User: The target is a nuclear transport factor 2 family protein from Streptomyces inhibens.

Target sequence: MAVDIDQFVDRYIAVWNEPDPVARRRRIAEVWAADAVELTPEARYQGLEALEERVTSAHNQLVRDGGHLFRSAGDATAHHGAVSFTTHMIPAAGGAIAWTGRTFATLDEDRRIRYEYQFTVDLTKAPA

Starting nanobody, numbered sequentially along the chain: QVQLVESGGGLVQAGGSLRLSCAASRRAFGVLNVAWFRQAPGKEREFVAKIDFLGSSTTYGDSVKGRFTISRDNAEYLVYLQMDSLKPEDTAVYYCAADSVLDVRRPGEEYNYWGQGTQVTVSS

The structures are predictions, and every binding outcome is computed from their interfaces rather than measured.

What does L102Y in the binder's CDR3 do?

Model: It is predicted to be strongly deleterious. Binder Leu102 rests against target Leu62 and Trp99, while its backbone hydrogen-bonds to Arg54. With tyrosine, no reliable binding pose emerges, perhaps because the ring fits poorly where leucine sits.

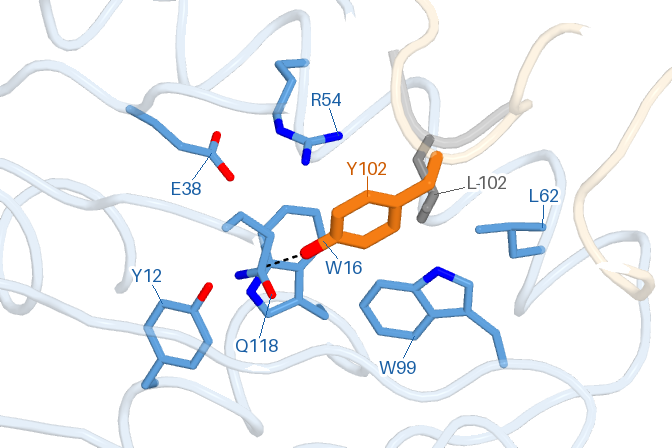
L102Y near target Arg54, Leu62 and Trp99, with the old side chain gray, the new one orange and target residues blue. Throughout, dashed lines are the polar contacts of just the one model drawn; the discussion ignores those that don't recur across predictions.

User: What about D103E, next door?

Model: This mutation is predicted to be beneficial and enters the baseline. Glutamate keeps aspartate's hydrogen bonds to target Thr40 and Tyr45 and its salt bridge to Arg54. Its packing moves from Tyr45 to Glu42, whose like charge remains close. These similar contacts do not clearly explain the gain.

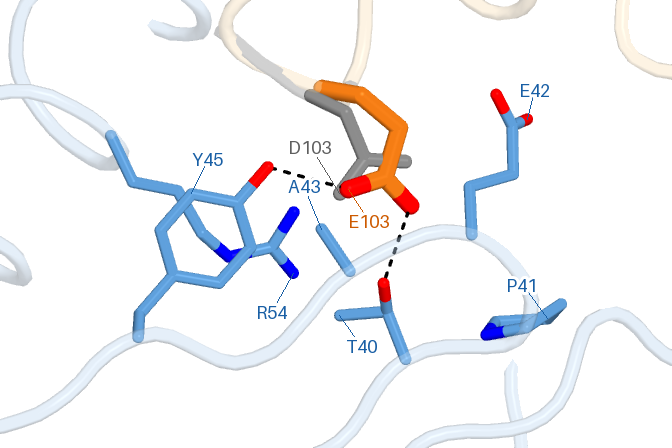
D103E among target Thr40, Glu42, Tyr45 and Arg54.

User: And R27E in CDR1?

Model: The charge reversal is predicted to be strongly deleterious. Binder Arg27 hydrogen-bonds to target Thr100 and lies against it and Val121. The variant cannot be placed with confidence, and the shorter, acidic side chain may be unable to replace those contacts.

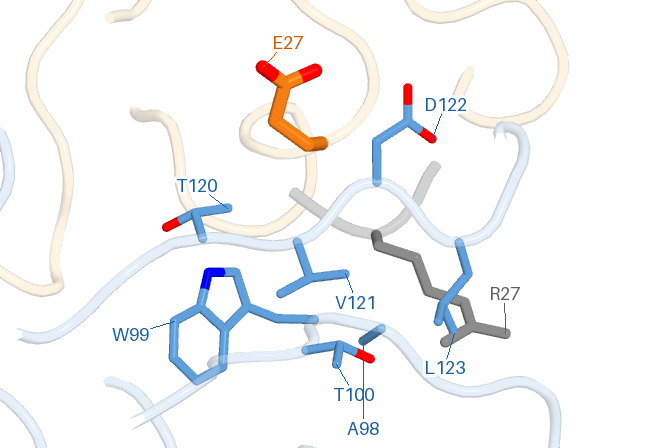
R27E beside target Thr100 and Val121.

User: How does L54S/S100R/E103D fare?

Model: Together they are predicted to be highly deleterious. In the baseline, CDR2 Leu54 touches target Gly66, CDR3 Ser100 grazes target Glu42, and binder Glu103 pairs with target Arg54. The variant has no dependable pose, and this comparison cannot separate the mutations.

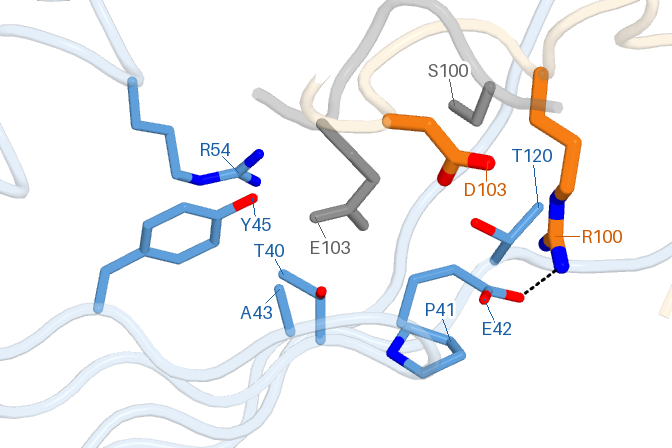
E103D and S100R near target Glu42, Tyr45 and Arg54.

User: What happens with L54M alone?

Model: It is predicted to be deleterious. Methionine meets target Gly66 just as binder Leu54 does, so the contacts leave the decline unexplained.

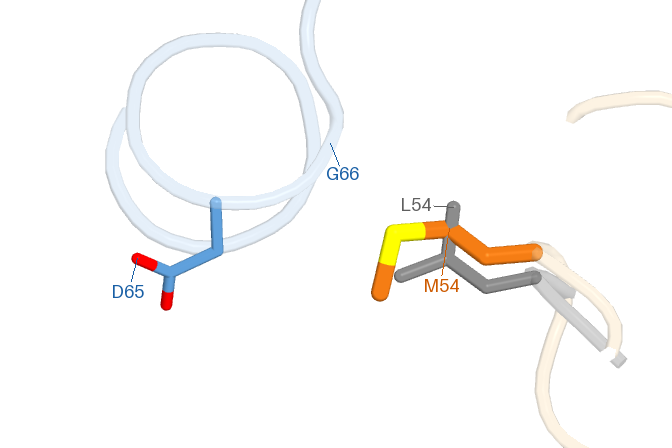
L54M beside target Asp65 and Gly66.

User: What about L102W?

Model: Tryptophan is predicted to be strongly deleterious, leaving no credible pose. As with tyrosine, the space by target Leu62 and Trp99 seems to suit leucine's shape better than a rigid ring, even a hydrophobic one.

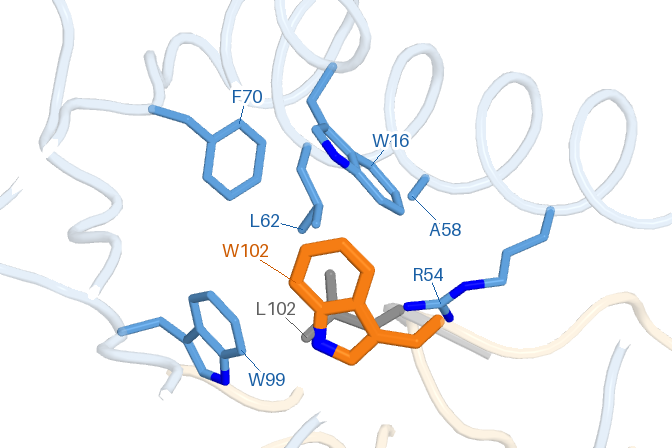
L102W among target Leu62, Phe70 and Trp99.

User: And L54E/R105L/N112D?

Model: This variant is predicted to be severely deleterious, and its placement is uncertain. It replaces the leucine touching target Gly66 and two CDR3 partners of target Glu42: Arg105, which forms a salt bridge, and Asn112, which hydrogen-bonds. A more negative binder may be repelled by that glutamate, though no mutation is isolated.

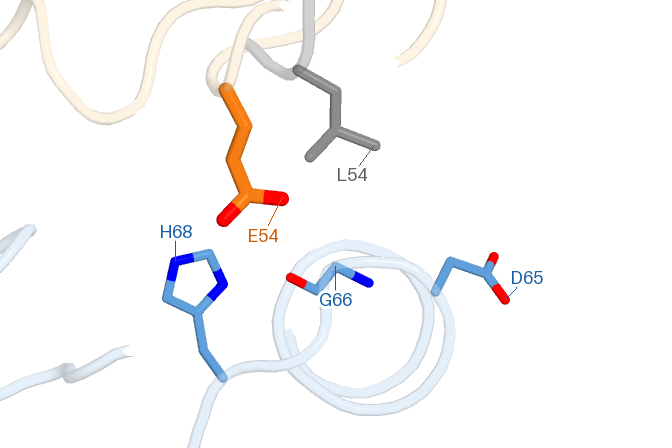
L54E near target Asp65, Gly66 and His68.

User: How does L102H compare with the baseline?

Model: It is predicted to be strongly deleterious. The binder shifts, and His102 leaves target Leu62 and Trp99 to lie against Thr40 and Arg54 and hydrogen-bond to Glu42. Despite new contacts elsewhere, binder Val31 loses target Leu62 and Met89. Leucine thus appears to anchor the loop in a way none of these rings can.

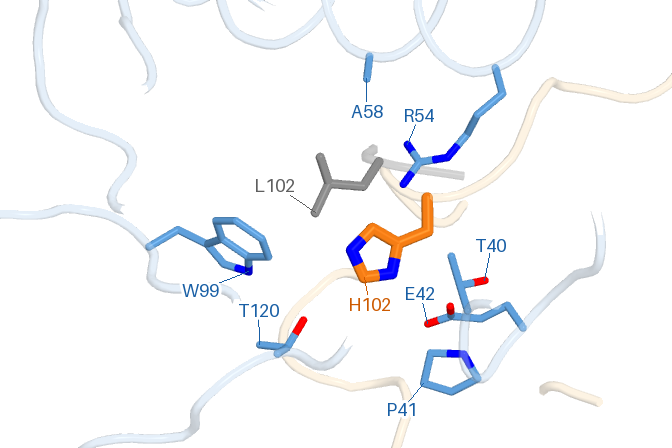
L102H with target Thr40, Glu42, Arg54 and Trp99.

User: What does R26T/G30Y/V101L do?

Model: The combination is predicted to be highly deleterious. In the baseline, CDR1 Arg26 brushes target Thr124, CDR1 Gly30 skims target Met89 and Ala98, and CDR3 Val101 sits against target Gln61 and Leu62. Added bulk could crowd the interface, but without a trustworthy pose the cause stays open.

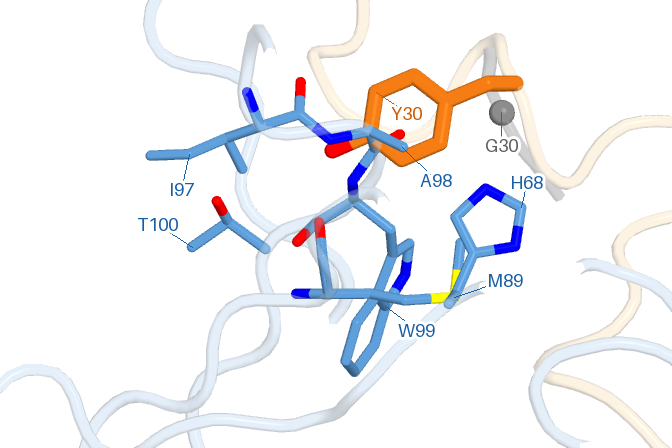
G30Y, overlaid on the baseline pose, near target Met89 and Ala98.

User: And S100R by itself?

Model: Even alone, it is predicted to be strongly deleterious. Binder Ser100 only grazes target Glu42, and although arginine could in principle pair with that acid, no convincing complex results. There may be too little room.

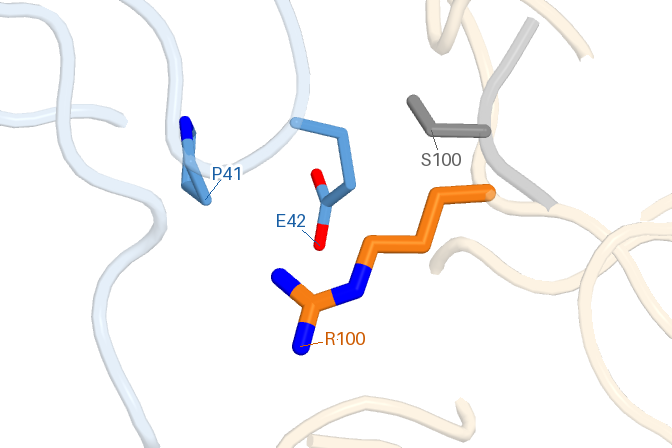
S100R beside target Pro41 and Glu42.

User: What about N112Y?

Model: Tyrosine here is predicted to be beneficial and joins Glu103 in the baseline. Asparagine's hydrogen bond to target Glu42 gives way to one with the backbone of Pro41, and the tyrosine packs against both residues, plausibly covering this loop better. Elsewhere, binder Val2 reaches target Thr120, binder Leu102 reaches target Phe70, and the backbone of binder Ser100 bonds to target Glu42. Binder Leu54 loses its contact with target Gly66.

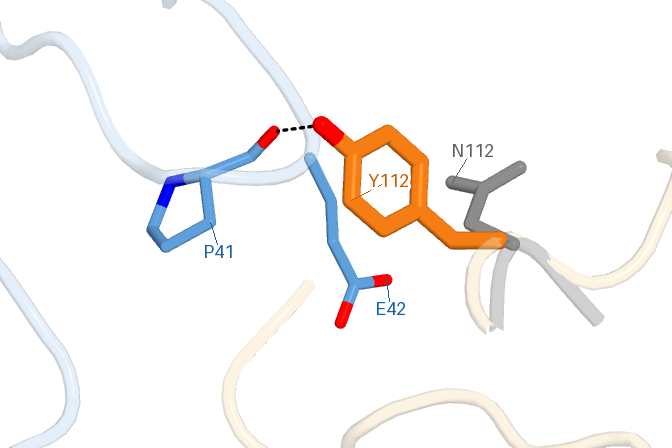
N112Y beside target Pro41 and Glu42.

User: How does S100R/E103D/Y112N fare?

Model: It is predicted to be severely deleterious, with no reliable pose. It removes the tyrosine lying over target Pro41, shortens the acid paired with Arg54, and replaces the serine beside Glu42. Given its earlier result, S100R is a plausible contributor.

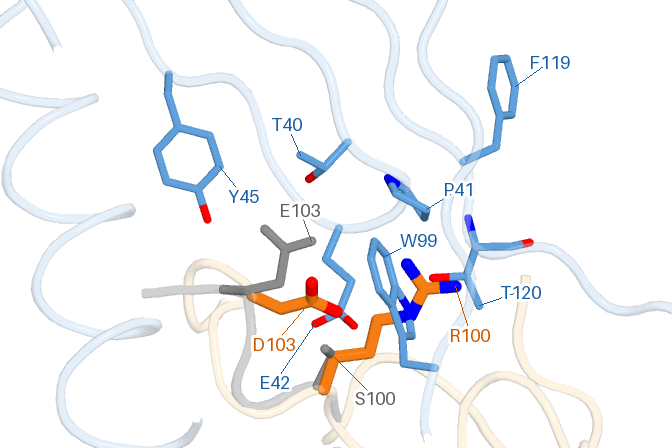
E103D and S100R, overlaid on the baseline pose, near target Thr40, Glu42 and Tyr45.

User: And F29L/G30Y/Y112D?

Model: These are predicted to be strongly deleterious together. Binder Leu29 loses phenylalanine's faint touch on target Ala98, while binder Tyr30 leans on that alanine without glycine's backbone hydrogen bond. Binder Asp112 gives up target Pro41 and puts a negative charge beside Glu42. The pose shifts, and binder Arg27 loses its backbone bond to target Thr100. Both repulsion and lost backbone pairing may matter.

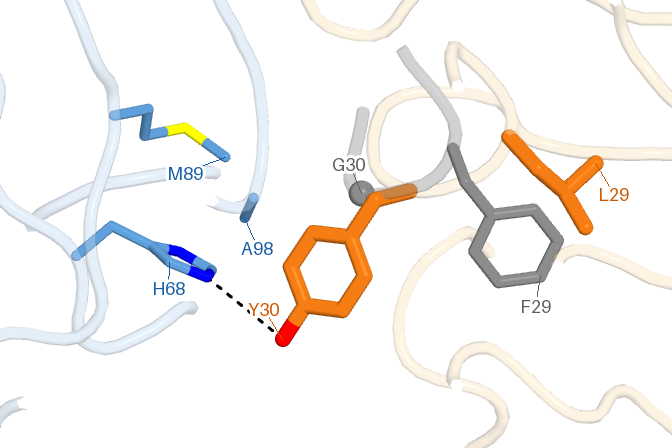
G30Y and F29L near target His68, Met89 and Ala98.

User: What does S100T do?

Model: This small change is predicted to be strongly deleterious. Serine's backbone hydrogen bond to target Glu42 dwindles to a glancing contact, and binder Leu102 loses target Phe70. Taken with S100R, this suggests little tolerance for anything larger than serine.

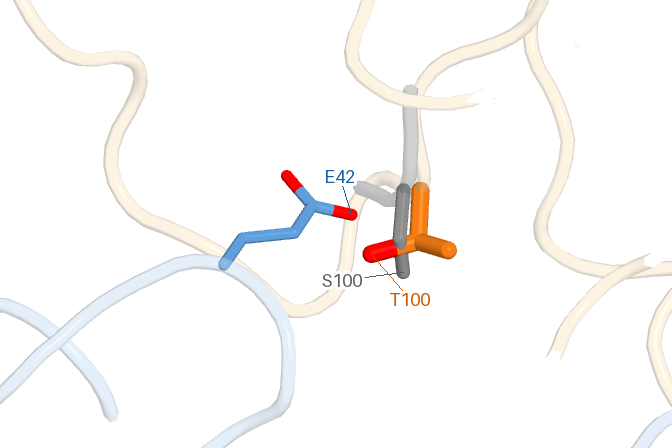
S100T beside target Glu42.

User: What about G30L?

Model: It is predicted to be deleterious. Binder Gly30 makes a backbone-to-backbone hydrogen bond with target Ala98, whereas leucine merely rests against it. Having no side chain probably lets CDR1 approach this target strand closely.

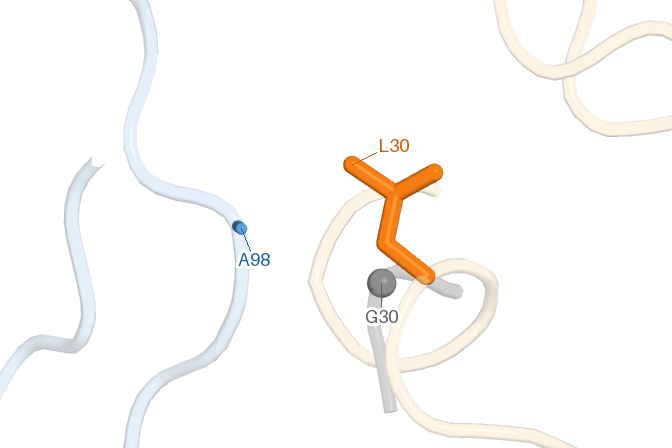
G30L beside target Ala98.

User: And D52N/F53V/E103D?

Model: This set is predicted to be beneficial and becomes the baseline. In CDR2, residue 52 has no lasting target contact before or after, and Val53 trades phenylalanine's packing on target Gln61 and Leu62 for a light touch on Leu62. Binder Asp103 keeps the hydrogen bonds and salt bridge and adds packing against target Tyr45, while binder Leu54 now meets target Asp65. No single mutation can take the credit, particularly as glutamate was earlier preferred at 103.

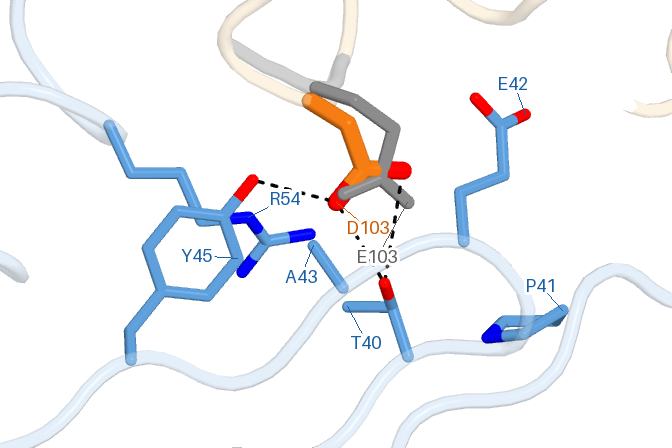
E103D among target Thr40, Glu42, Tyr45 and Arg54.

User: What does G30L do on this baseline?

Model: Again it is predicted to be deleterious. Packing replaces the backbone bond to target Ala98, and binder Arg27 also loses its backbone bond and packing with target Thr100, so the disturbance seems to spread along CDR1.

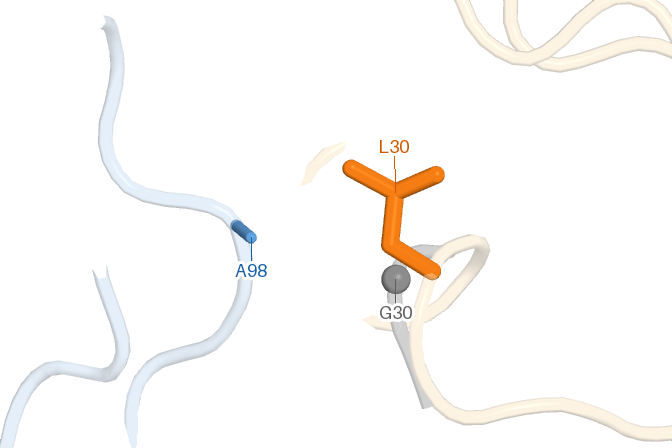
G30L next to target Ala98.

User: Which design is best overall, and what does this target want?

Model: The best carries D52N/F53V/N112Y, with residue 103 back to aspartate. Together these are predicted to be strongly beneficial relative to the start, and the interface is modelled with confidence.

Final sequence: QVQLVESGGGLVQAGGSLRLSCAASRRAFGVLNVAWFRQAPGKEREFVAKINVLGSSTTYGDSVKGRFTISRDNAEYLVYLQMDSLKPEDTAVYYCAADSVLDVRRPGEEYYYWGQGTQVTVSS

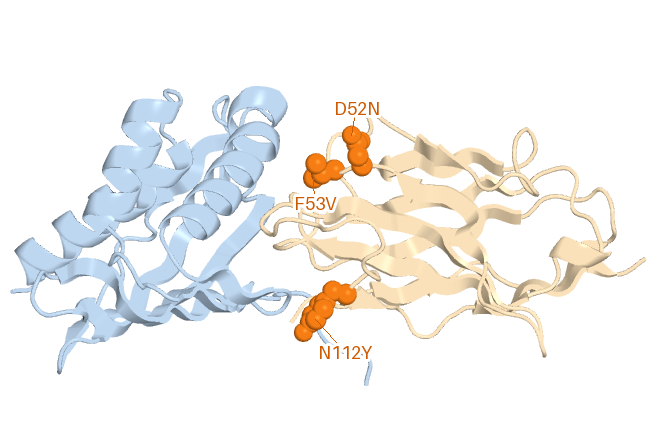
The final complex, with the target pale blue, the binder pale orange and side chains that differ from the start as orange spheres.

The predictions favor a CDR3 with aliphatic Leu102 against target Leu62, Phe70 and Trp99, supported by binder Val31 and Val101 on the same patch. They favor an acid at binder position 103 to engage target Thr40, Tyr45 and Arg54, where both aspartate and glutamate serve. Along target Pro41 and Glu42, they prefer tyrosine at binder position 112 and a small serine at 100. In CDR1, they favor Arg27 and Gly30, whose backbones pair with target Thr100 and Ala98, respectively.

On the binder, the predictions argue against rings at 102, added bulk at 30 or 100, glutamate at 27 and methionine at 54. Aspartate at 112, beside target Glu42, also looks unfavorable, though that evidence comes only from combined mutations.